Scientist: The target is a polymerase beta nucleotidyltransferase domain-containing protein from Lentisphaerota: MCKLDELRAKREDIYRIARTHKVEKLYVFGSCARKEETPDSDVDFIAKFSRGTTLFDQAELLEQLSEFLHSKVDVVSLGALNGDTFSREVEKDMVAL

The starting design is an 86-residue minibinder: HHELHISPEALARVARQVLAQLGASDEQIDAVVEGWYRAIAAEPGATSNRRFIILLEFLIPFARQKGDDAMVRDLERILRRARALQ

Predicted complex (target, then binder):
């Protein structure tokens, strides 16, 4: 079972955590989304935050998901994607959770 | 509203993302984050909110230097809220 399938199996719990931080939608990107992850790969999320969220909410979500998944987690705000090369690559690869 | 503990490492990862968005080089990002680590080491009993306030105080001058007025406005709004929760 790949990491993406594991994340989808835990979707309810992941969203329960995310909703406490005003997240409307989560996406997975990076190696997990491409099914190219190794055991040491970070789990990379894009989060669509509601209006009024802060960098503190993003850091709290990152910490809580890392604890829940027992993995290093990155969380990037969907609103931070600005059309550069990185953003375009993320938008091509990201998959809805 | 005292939420879960946030590690300095989690705050640093978010800070690196913000600095990269502002166009900081890897060297600039490392310097800002290291300066922040030194500042919080000087306050070993600080709460996660206090560490976040100090982080914002490091990020705002960098955003101002880059001329990103929208980011400055957003960071200053966030700083005011964080100080109100102190």
């Amino acid at each position: 079972m790949c990491k993406l399938d594991e994340l989808r199996a835990k979707r309810e719990d992941i969203y329960r955590i995310a909703r406490t931080h005003k997240v409307e939608k989560l996406y997975v990107f990076g190696s997990c989304a491409r099914k190219e992850e190794t055991p040491d790969s970070d789990v990379d999320f894009i989060a669509k935050f509601s209006r009024g969220t802060t960098l503190f909410d993003q850091a709290e979500l990152l910490e809580q998901l890392s604890e829940f998944l027992h993995s290093k987690v990155d969380v990037v705000s969907l609103g931070a994607l600005n059309g550069d090369t990185f953003s375009r690559e993320v938008e091509k690869d990201m998959v809805a959770l | 509203h005292h939420e879960l503990h946030i590690s300095p490492e989690a705050l640093a990862r978010v800070a690196r993302q913000v600095l990269a968005q502002l166009g900081a080089s890897d060297e600039q990002i490392d310097a800002v984050v290291e300066g922040w680590y030194r500042a919080i080491a000087a306050e070993p009993g600080a709460t996660s909110n206090r560490r976040f306030i100090i982080l914002l105080e490091f990020l705002i001058p960098f955003a101002r230097q880059k001329g990103d007025d929208a980011m400055v406005r957003d960071l200053e709004r966030i700083l005011r809220r964080a100080r109100a929760l102190q």

Where do they meet?

Colleague: Mainly along a target helix, where nonpolar L55, F56, A59 and L62 lie among acidic D57, E60 and E63, and along the target strand from V73 to V76. The binder approaches with its N-terminal loop and helices 1, 3 and 4. All structures and shifts in binding here are computed, not measured. Each variant is compared with the best design so far, the reference.

Scientist: Is the variant with L4V and H5T, in the binder's N-terminal loop, predicted to bind less well than the start?

Colleague: No, comparable binding is predicted, so neither change is kept. Binder L4 only grazes target E60, whereas valine rests against both F56 and E60. Threonine gives up binder H5's faint contact with target E63. These small shifts may cancel, or may each matter little.

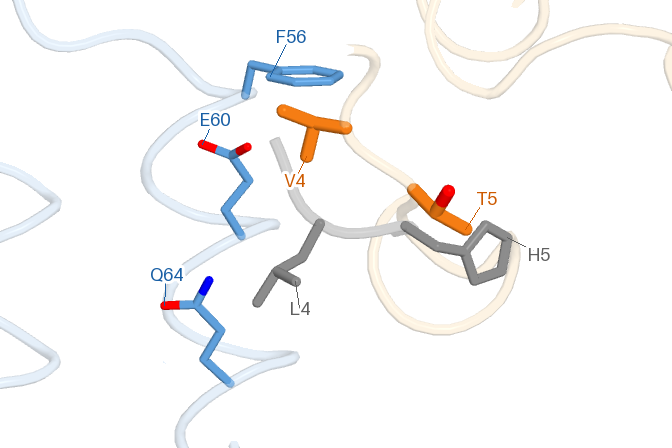
Binder changes L4V and H5T, with old side chains gray and new ones orange, beside target F56, E60 and Q64 in blue. Throughout, dashed lines are the polar contacts of just the one model drawn; the discussion ignores those that don't recur across predictions.

Scientist: Would S7L in that loop, together with F52L in helix 3, help or hurt the interaction?

Colleague: Hurt, by prediction. In the reference, binder S7 hydrogen-bonds to target E63, and binder F52 lies against target L55 and F56. The variant cannot be placed reliably on the target, so its contacts are unknown. Leucine lacks both serine's hydroxyl and phenylalanine's broad ring, and either loss could be responsible.

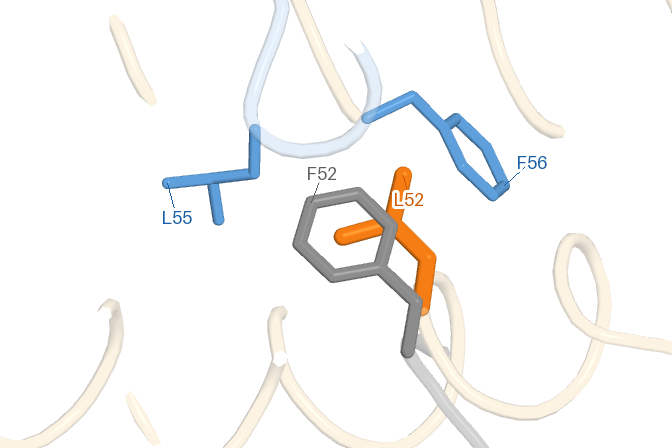
The binder's F52L change, with target L55 and F56.

Scientist: What's the verdict on I6V, also in the loop?

Colleague: Favourable: predicted binding improves, and this becomes the reference. Valine touches the same target residues as isoleucine, F56, A59 and E60, with one carbon fewer. Elsewhere, binder A10 now meets target A59, and binder R13 reaches target K72. The smaller side chain may let helix 1 settle closer.

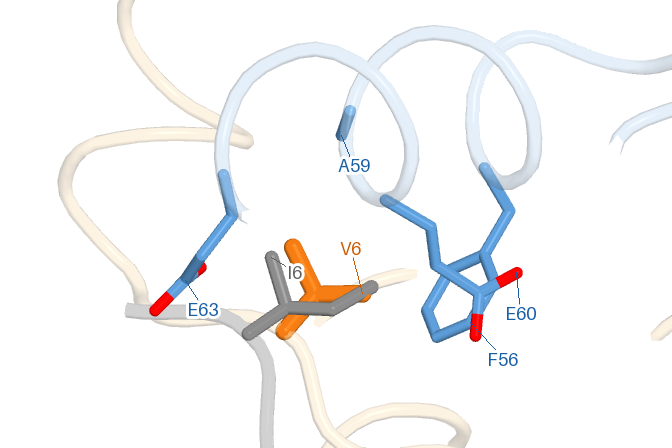
The binder's I6V change, with target F56, A59, E60 and E63.

Scientist: Is the target predicted to be bound less tightly after S7K, next door?

Colleague: Yes, less tightly in the model. Binder S7 hydrogen-bonds to target E63 through both backbone and side chain. Lysine keeps the backbone bond, but its side chain merely lies against the glutamate, with no salt bridge. A short, well-placed hydroxyl seems more useful here than an opposite charge.

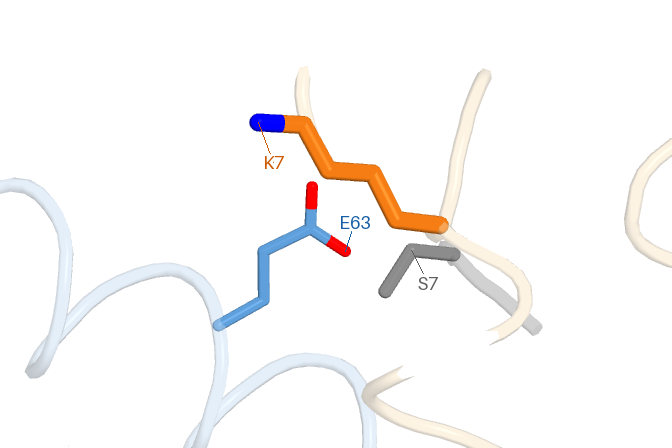
The binder's S7K change, with target E63.

Scientist: Would the Q17L variant, changed in helix 1, be expected to bind less well than the reference?

Colleague: Yes, weaker binding is predicted. Binder Q17 hydrogen-bonds to target Q58 and the backbone of V75, linking the target's helix and strand. Leucine offers only nonpolar contact with target V76, which probably cannot repay the loss of those bonds.

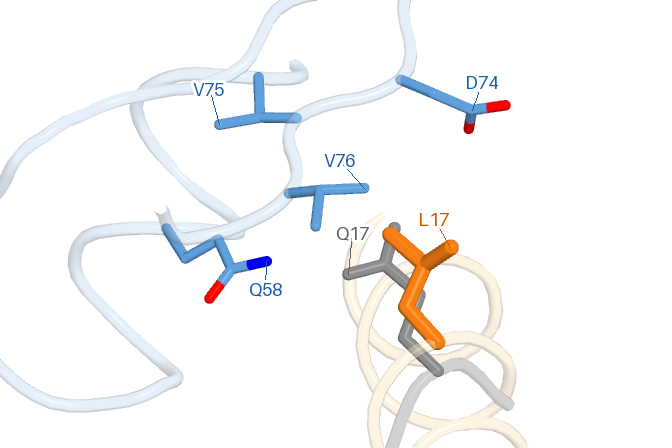
The binder's Q17L change, with target Q58, D74, V75 and V76.

Scientist: Would R81H, in helix 4, help or hurt?

Colleague: Neither, really, by prediction, so the reference stands. Binder R81 hydrogen-bonds to the backbone of target G52, but sits near the similarly charged target K22. Histidine makes no lasting contact, and binder R13 leaves target K72. Relief from repulsion may offset the lost contacts.

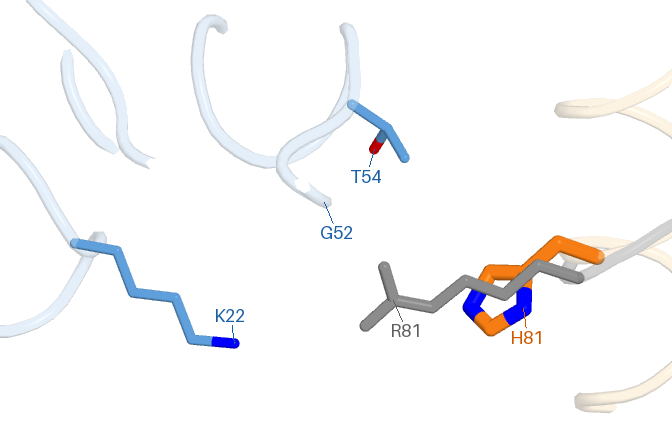
The binder's R81H change, with target K22, G52 and T54.

Scientist: What's the verdict on L11F, in helix 1?

Colleague: Neutral. Computed binding is about the same, and the reference keeps its leucine. That residue touches target A59, while the larger ring also reaches F56. Meanwhile, binder R13 loses target K72, and binder R81 moves away from target K22. The added aromatic contact brings no clear net benefit.

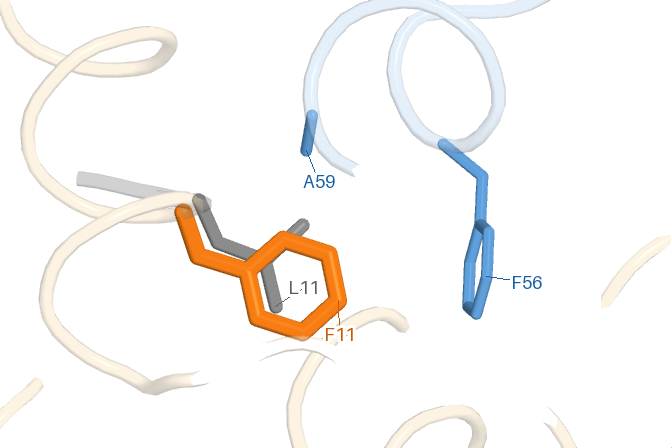
The binder's L11F change, with target F56 and A59.

Scientist: Is the target expected to be bound less tightly after L4R, back in the loop?

Colleague: No, far more tightly, the prediction says, and this is the new reference. Binder L4 leans only on target F56 in this background. Arginine keeps that contact, lies along target E60, and forms salt bridges with D57 and E60. Binder R81 also leaves the vicinity of target K22. Arginine probably suits this spot because its hydrocarbon stem covers the ring while its charged tip reaches the acids, which neither leucine nor valine can pair with.

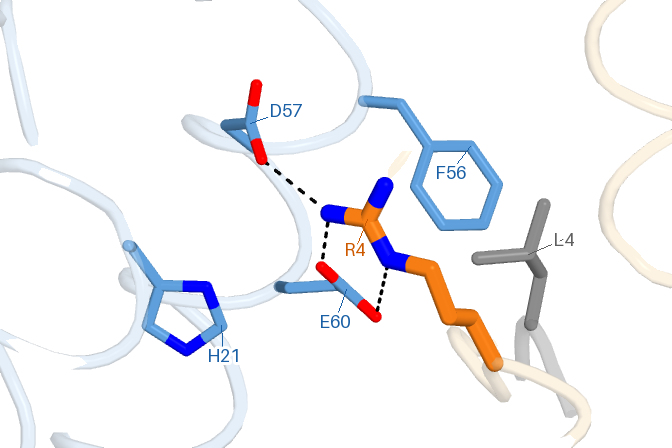
The binder's L4R change, with target H21, F56, D57 and E60.

Scientist: Is weaker binding predicted for L11F combined with I78Q, in helix 4?

Colleague: No, better binding is predicted, and both changes are carried forward. Binder F11 again adds target F56 to its contact with A59. Binder Q78 stays against target T54, as isoleucine does, and its amide adds a hydrogen bond to the backbone of target L55. Binder R13 also no longer sits near the positive charge of target K72. Since L11F alone looks neutral, the new bond is the likelier cause, but the background differs and I78Q is not isolated.

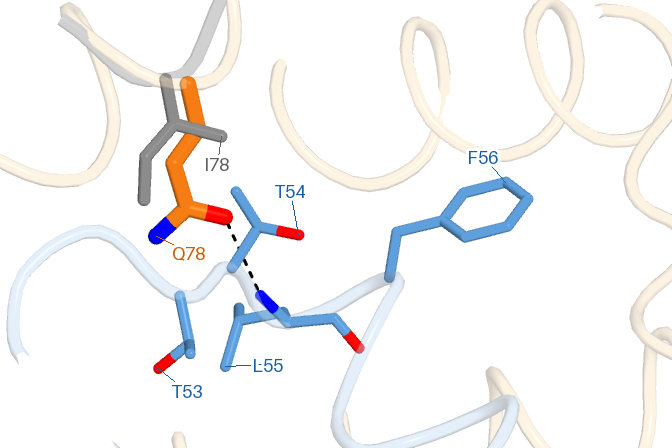
The binder's I78Q change, with target T53, T54, L55 and F56.

Scientist: Would L56Y, in the binder's helix 3, help or hurt?

Colleague: Hurt, according to the model. Binder L56 hardly reaches target L55, while tyrosine makes fuller contact with it, so the contacts don't explain the decline. The bulkier, more polar ring might fit poorly among the binder's own helices.

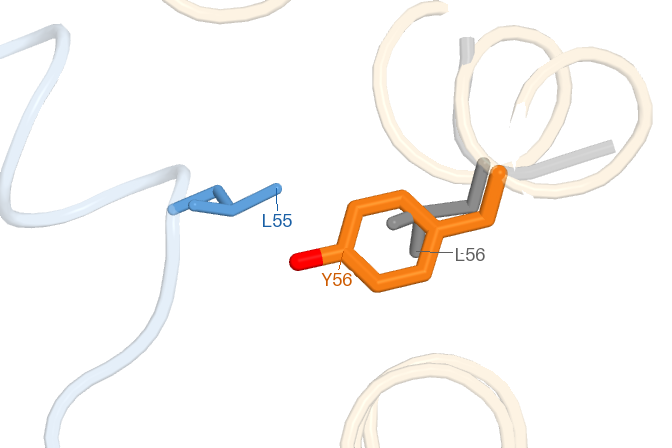
The binder's L56Y change, with target L55.

Scientist: What's the verdict on F11Y with F52L?

Colleague: Unfavourable, with much weaker predicted binding. Binder Y11 retains phenylalanine's contacts with target F56 and A59. Binder L52, however, only brushes target L55 and F56, which F52 covers. Binder V18 also loses target L55, although binder R13 gains contact with target K72. Both variants containing F52L fare worse, which suggests that this nonpolar patch needs the ring. Neither isolates it, though, and tyrosine's hydroxyl could carry its own cost.

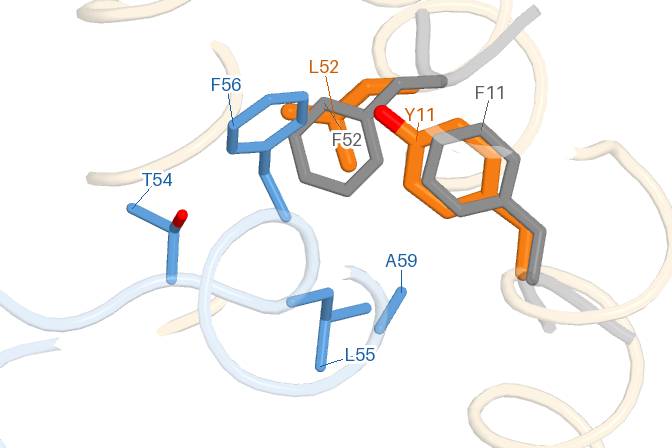
The binder's F11Y and F52L changes, with target T54, L55, F56 and A59.

Scientist: Is the target predicted to be held less tightly after D69E, in helix 4?

Colleague: No, about equally tightly in the model, and the change is not kept. Neither acid has a persistent target contact, and the charge is conserved. Binder Q17 loses a hydrogen bond it makes to target D74 in the reference, apparently at little cost.

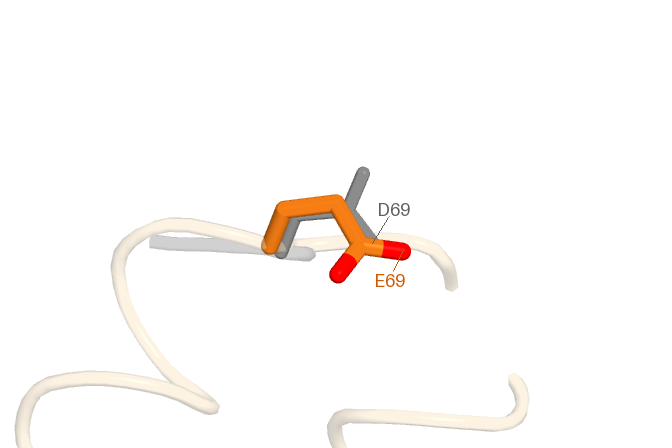
The binder's D69E change, with no target residue near enough to be drawn.

Scientist: Would the N49M variant, changed in helix 3, be expected to bind less well?

Colleague: No, comparable binding is expected, so asparagine stays. Binder N49 skims target F56, and methionine settles against it. With binder R4, V6, F11 and F52 already around that ring, there may be little left to gain.

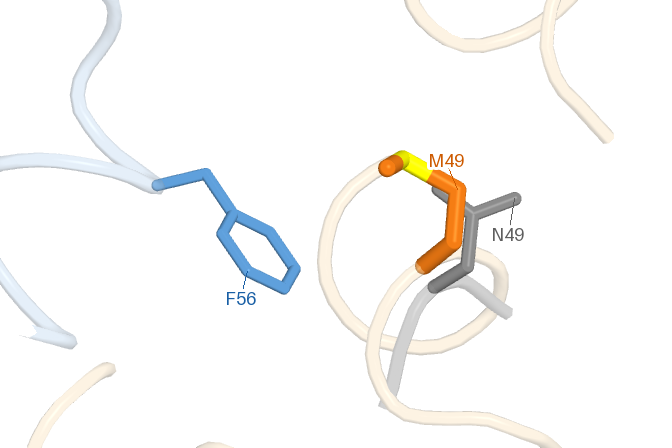
The binder's N49M change, with target F56.

Scientist: Would Q21M, in helix 1, help or hurt?

Colleague: Neither, as computed, and the reference is unchanged. Binder Q21 makes glancing contact with target V76, A80 and N82, while methionine sits more fully against V76 and A80. That is a reasonable nonpolar match, but perhaps too peripheral to matter.

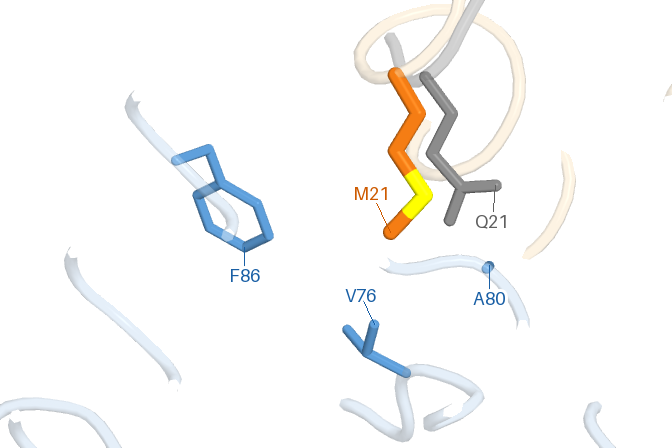
The binder's Q21M change, with target V76, A80 and F86.

Scientist: What's the verdict on R13K with V14S, in the same helix?

Colleague: Unfavourable: predicted binding weakens. Binder R13 forms salt bridges with target D42 and D74, touches L62 and hydrogen-bonds to the backbone of V73. Lysine preserves most of this, but the bridge to target D74 becomes a simple contact. Binder V14 nestles against target L55, Q58 and A59, which the smaller, polar serine scarcely reaches. The cost could come from losing arginine's broad charged group, valine's nonpolar bulk, or both.

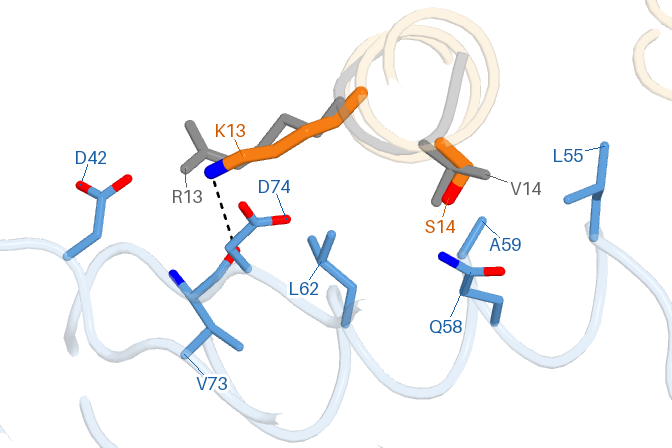
The binder's R13K and V14S changes, with target D42, L55, Q58, A59, L62, V73 and D74.

Scientist: Is the target expected to be bound less tightly after A10L, also in helix 1?

Colleague: Yes, far less tightly, by prediction. Binder A10 fits against target A59 and E63, whereas leucine contacts only E63. Binder S7 also loses its backbone and side-chain bonds to target E63, and binder R13 comes off target L62. The larger side chain probably wedges the two helices apart.

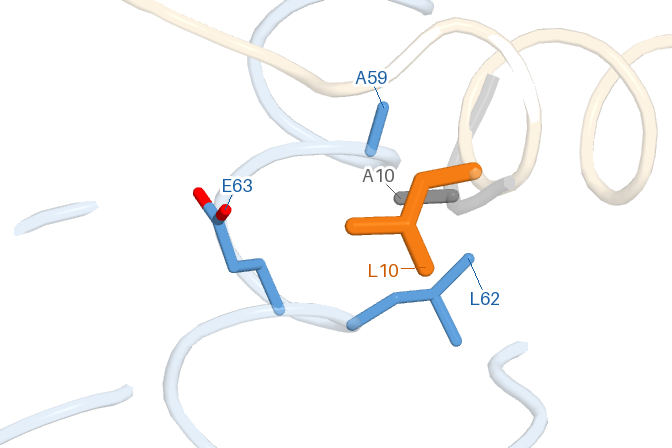
The binder's A10L change, with target A59, L62 and E63.

Scientist: Is the V6Y variant, changed in the loop, predicted to bind less well than the reference?

Colleague: Yes, much weaker binding is predicted. Binder V6 sits against target F56, A59 and E60. Tyrosine lies instead along target E60 and E63 and hydrogen-bonds to Q64, while binder S7 loses its backbone bond to target E63. The ring seems too big for the nonpolar niche, consistent with valine also outranking isoleucine.

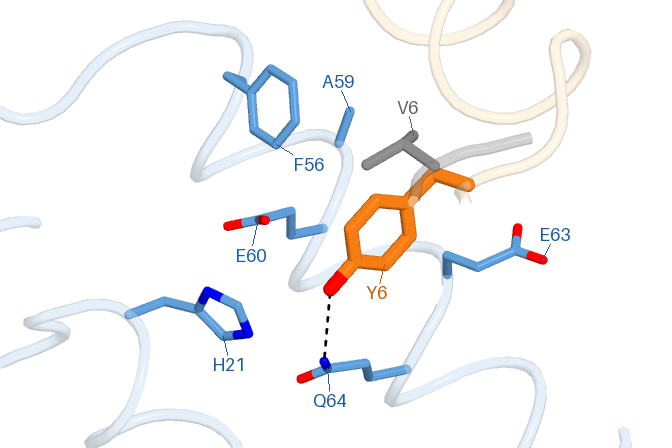
The binder's V6Y change, with target F56, A59, E60, E63 and Q64.

Scientist: Which design ranks best overall?

Colleague: The one carrying L4R, I6V, L11F and I78Q. Its interface is modelled with confidence, and it is predicted to bind far better than the start. Its sequence is: HHERHVSPEAFARVARQVLAQLGASDEQIDAVVEGWYRAIAAEPGATSNRRFIILLEFLIPFARQKGDDAMVRDLERQLRRARALQ

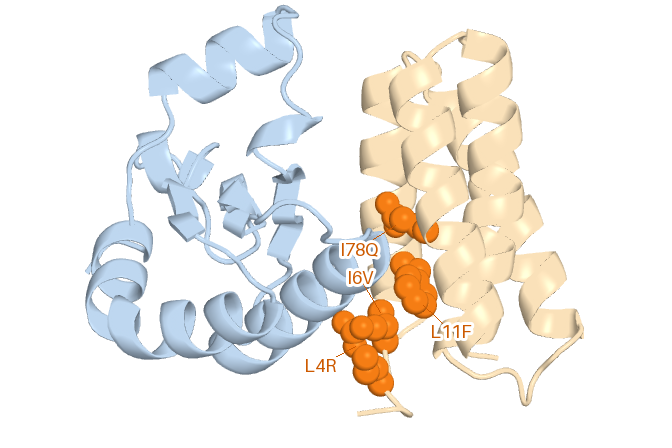
The whole final complex, with the target pale blue, the binder pale orange and side chains that differ from the start as orange spheres.

Scientist: So what does this target want from a binder?

Colleague: The predictions favour a close nonpolar fit over target L55, F56 and A59, bordered by well-placed polar groups. On the binder, that means compact valine at 6 and alanine at 10, probably supported by valine at 14 and phenylalanine at 52, with leucine or phenylalanine at 11.

Around that patch, they favour binder R4 for target D57 and E60, binder S7 for target E63, and binder Q17 for target Q58 and the V75 backbone. Paired changes also point, less surely, to binder R13 for target D42 and D74, and binder Q78 for the backbone of target L55.

They argue against bulk at binder positions 6 and 10, tyrosine at 56, and giving up the side-chain hydrogen bonds at 7 or 17. Extra nonpolar contact at binder position 21 or 49 brings no clear predicted gain.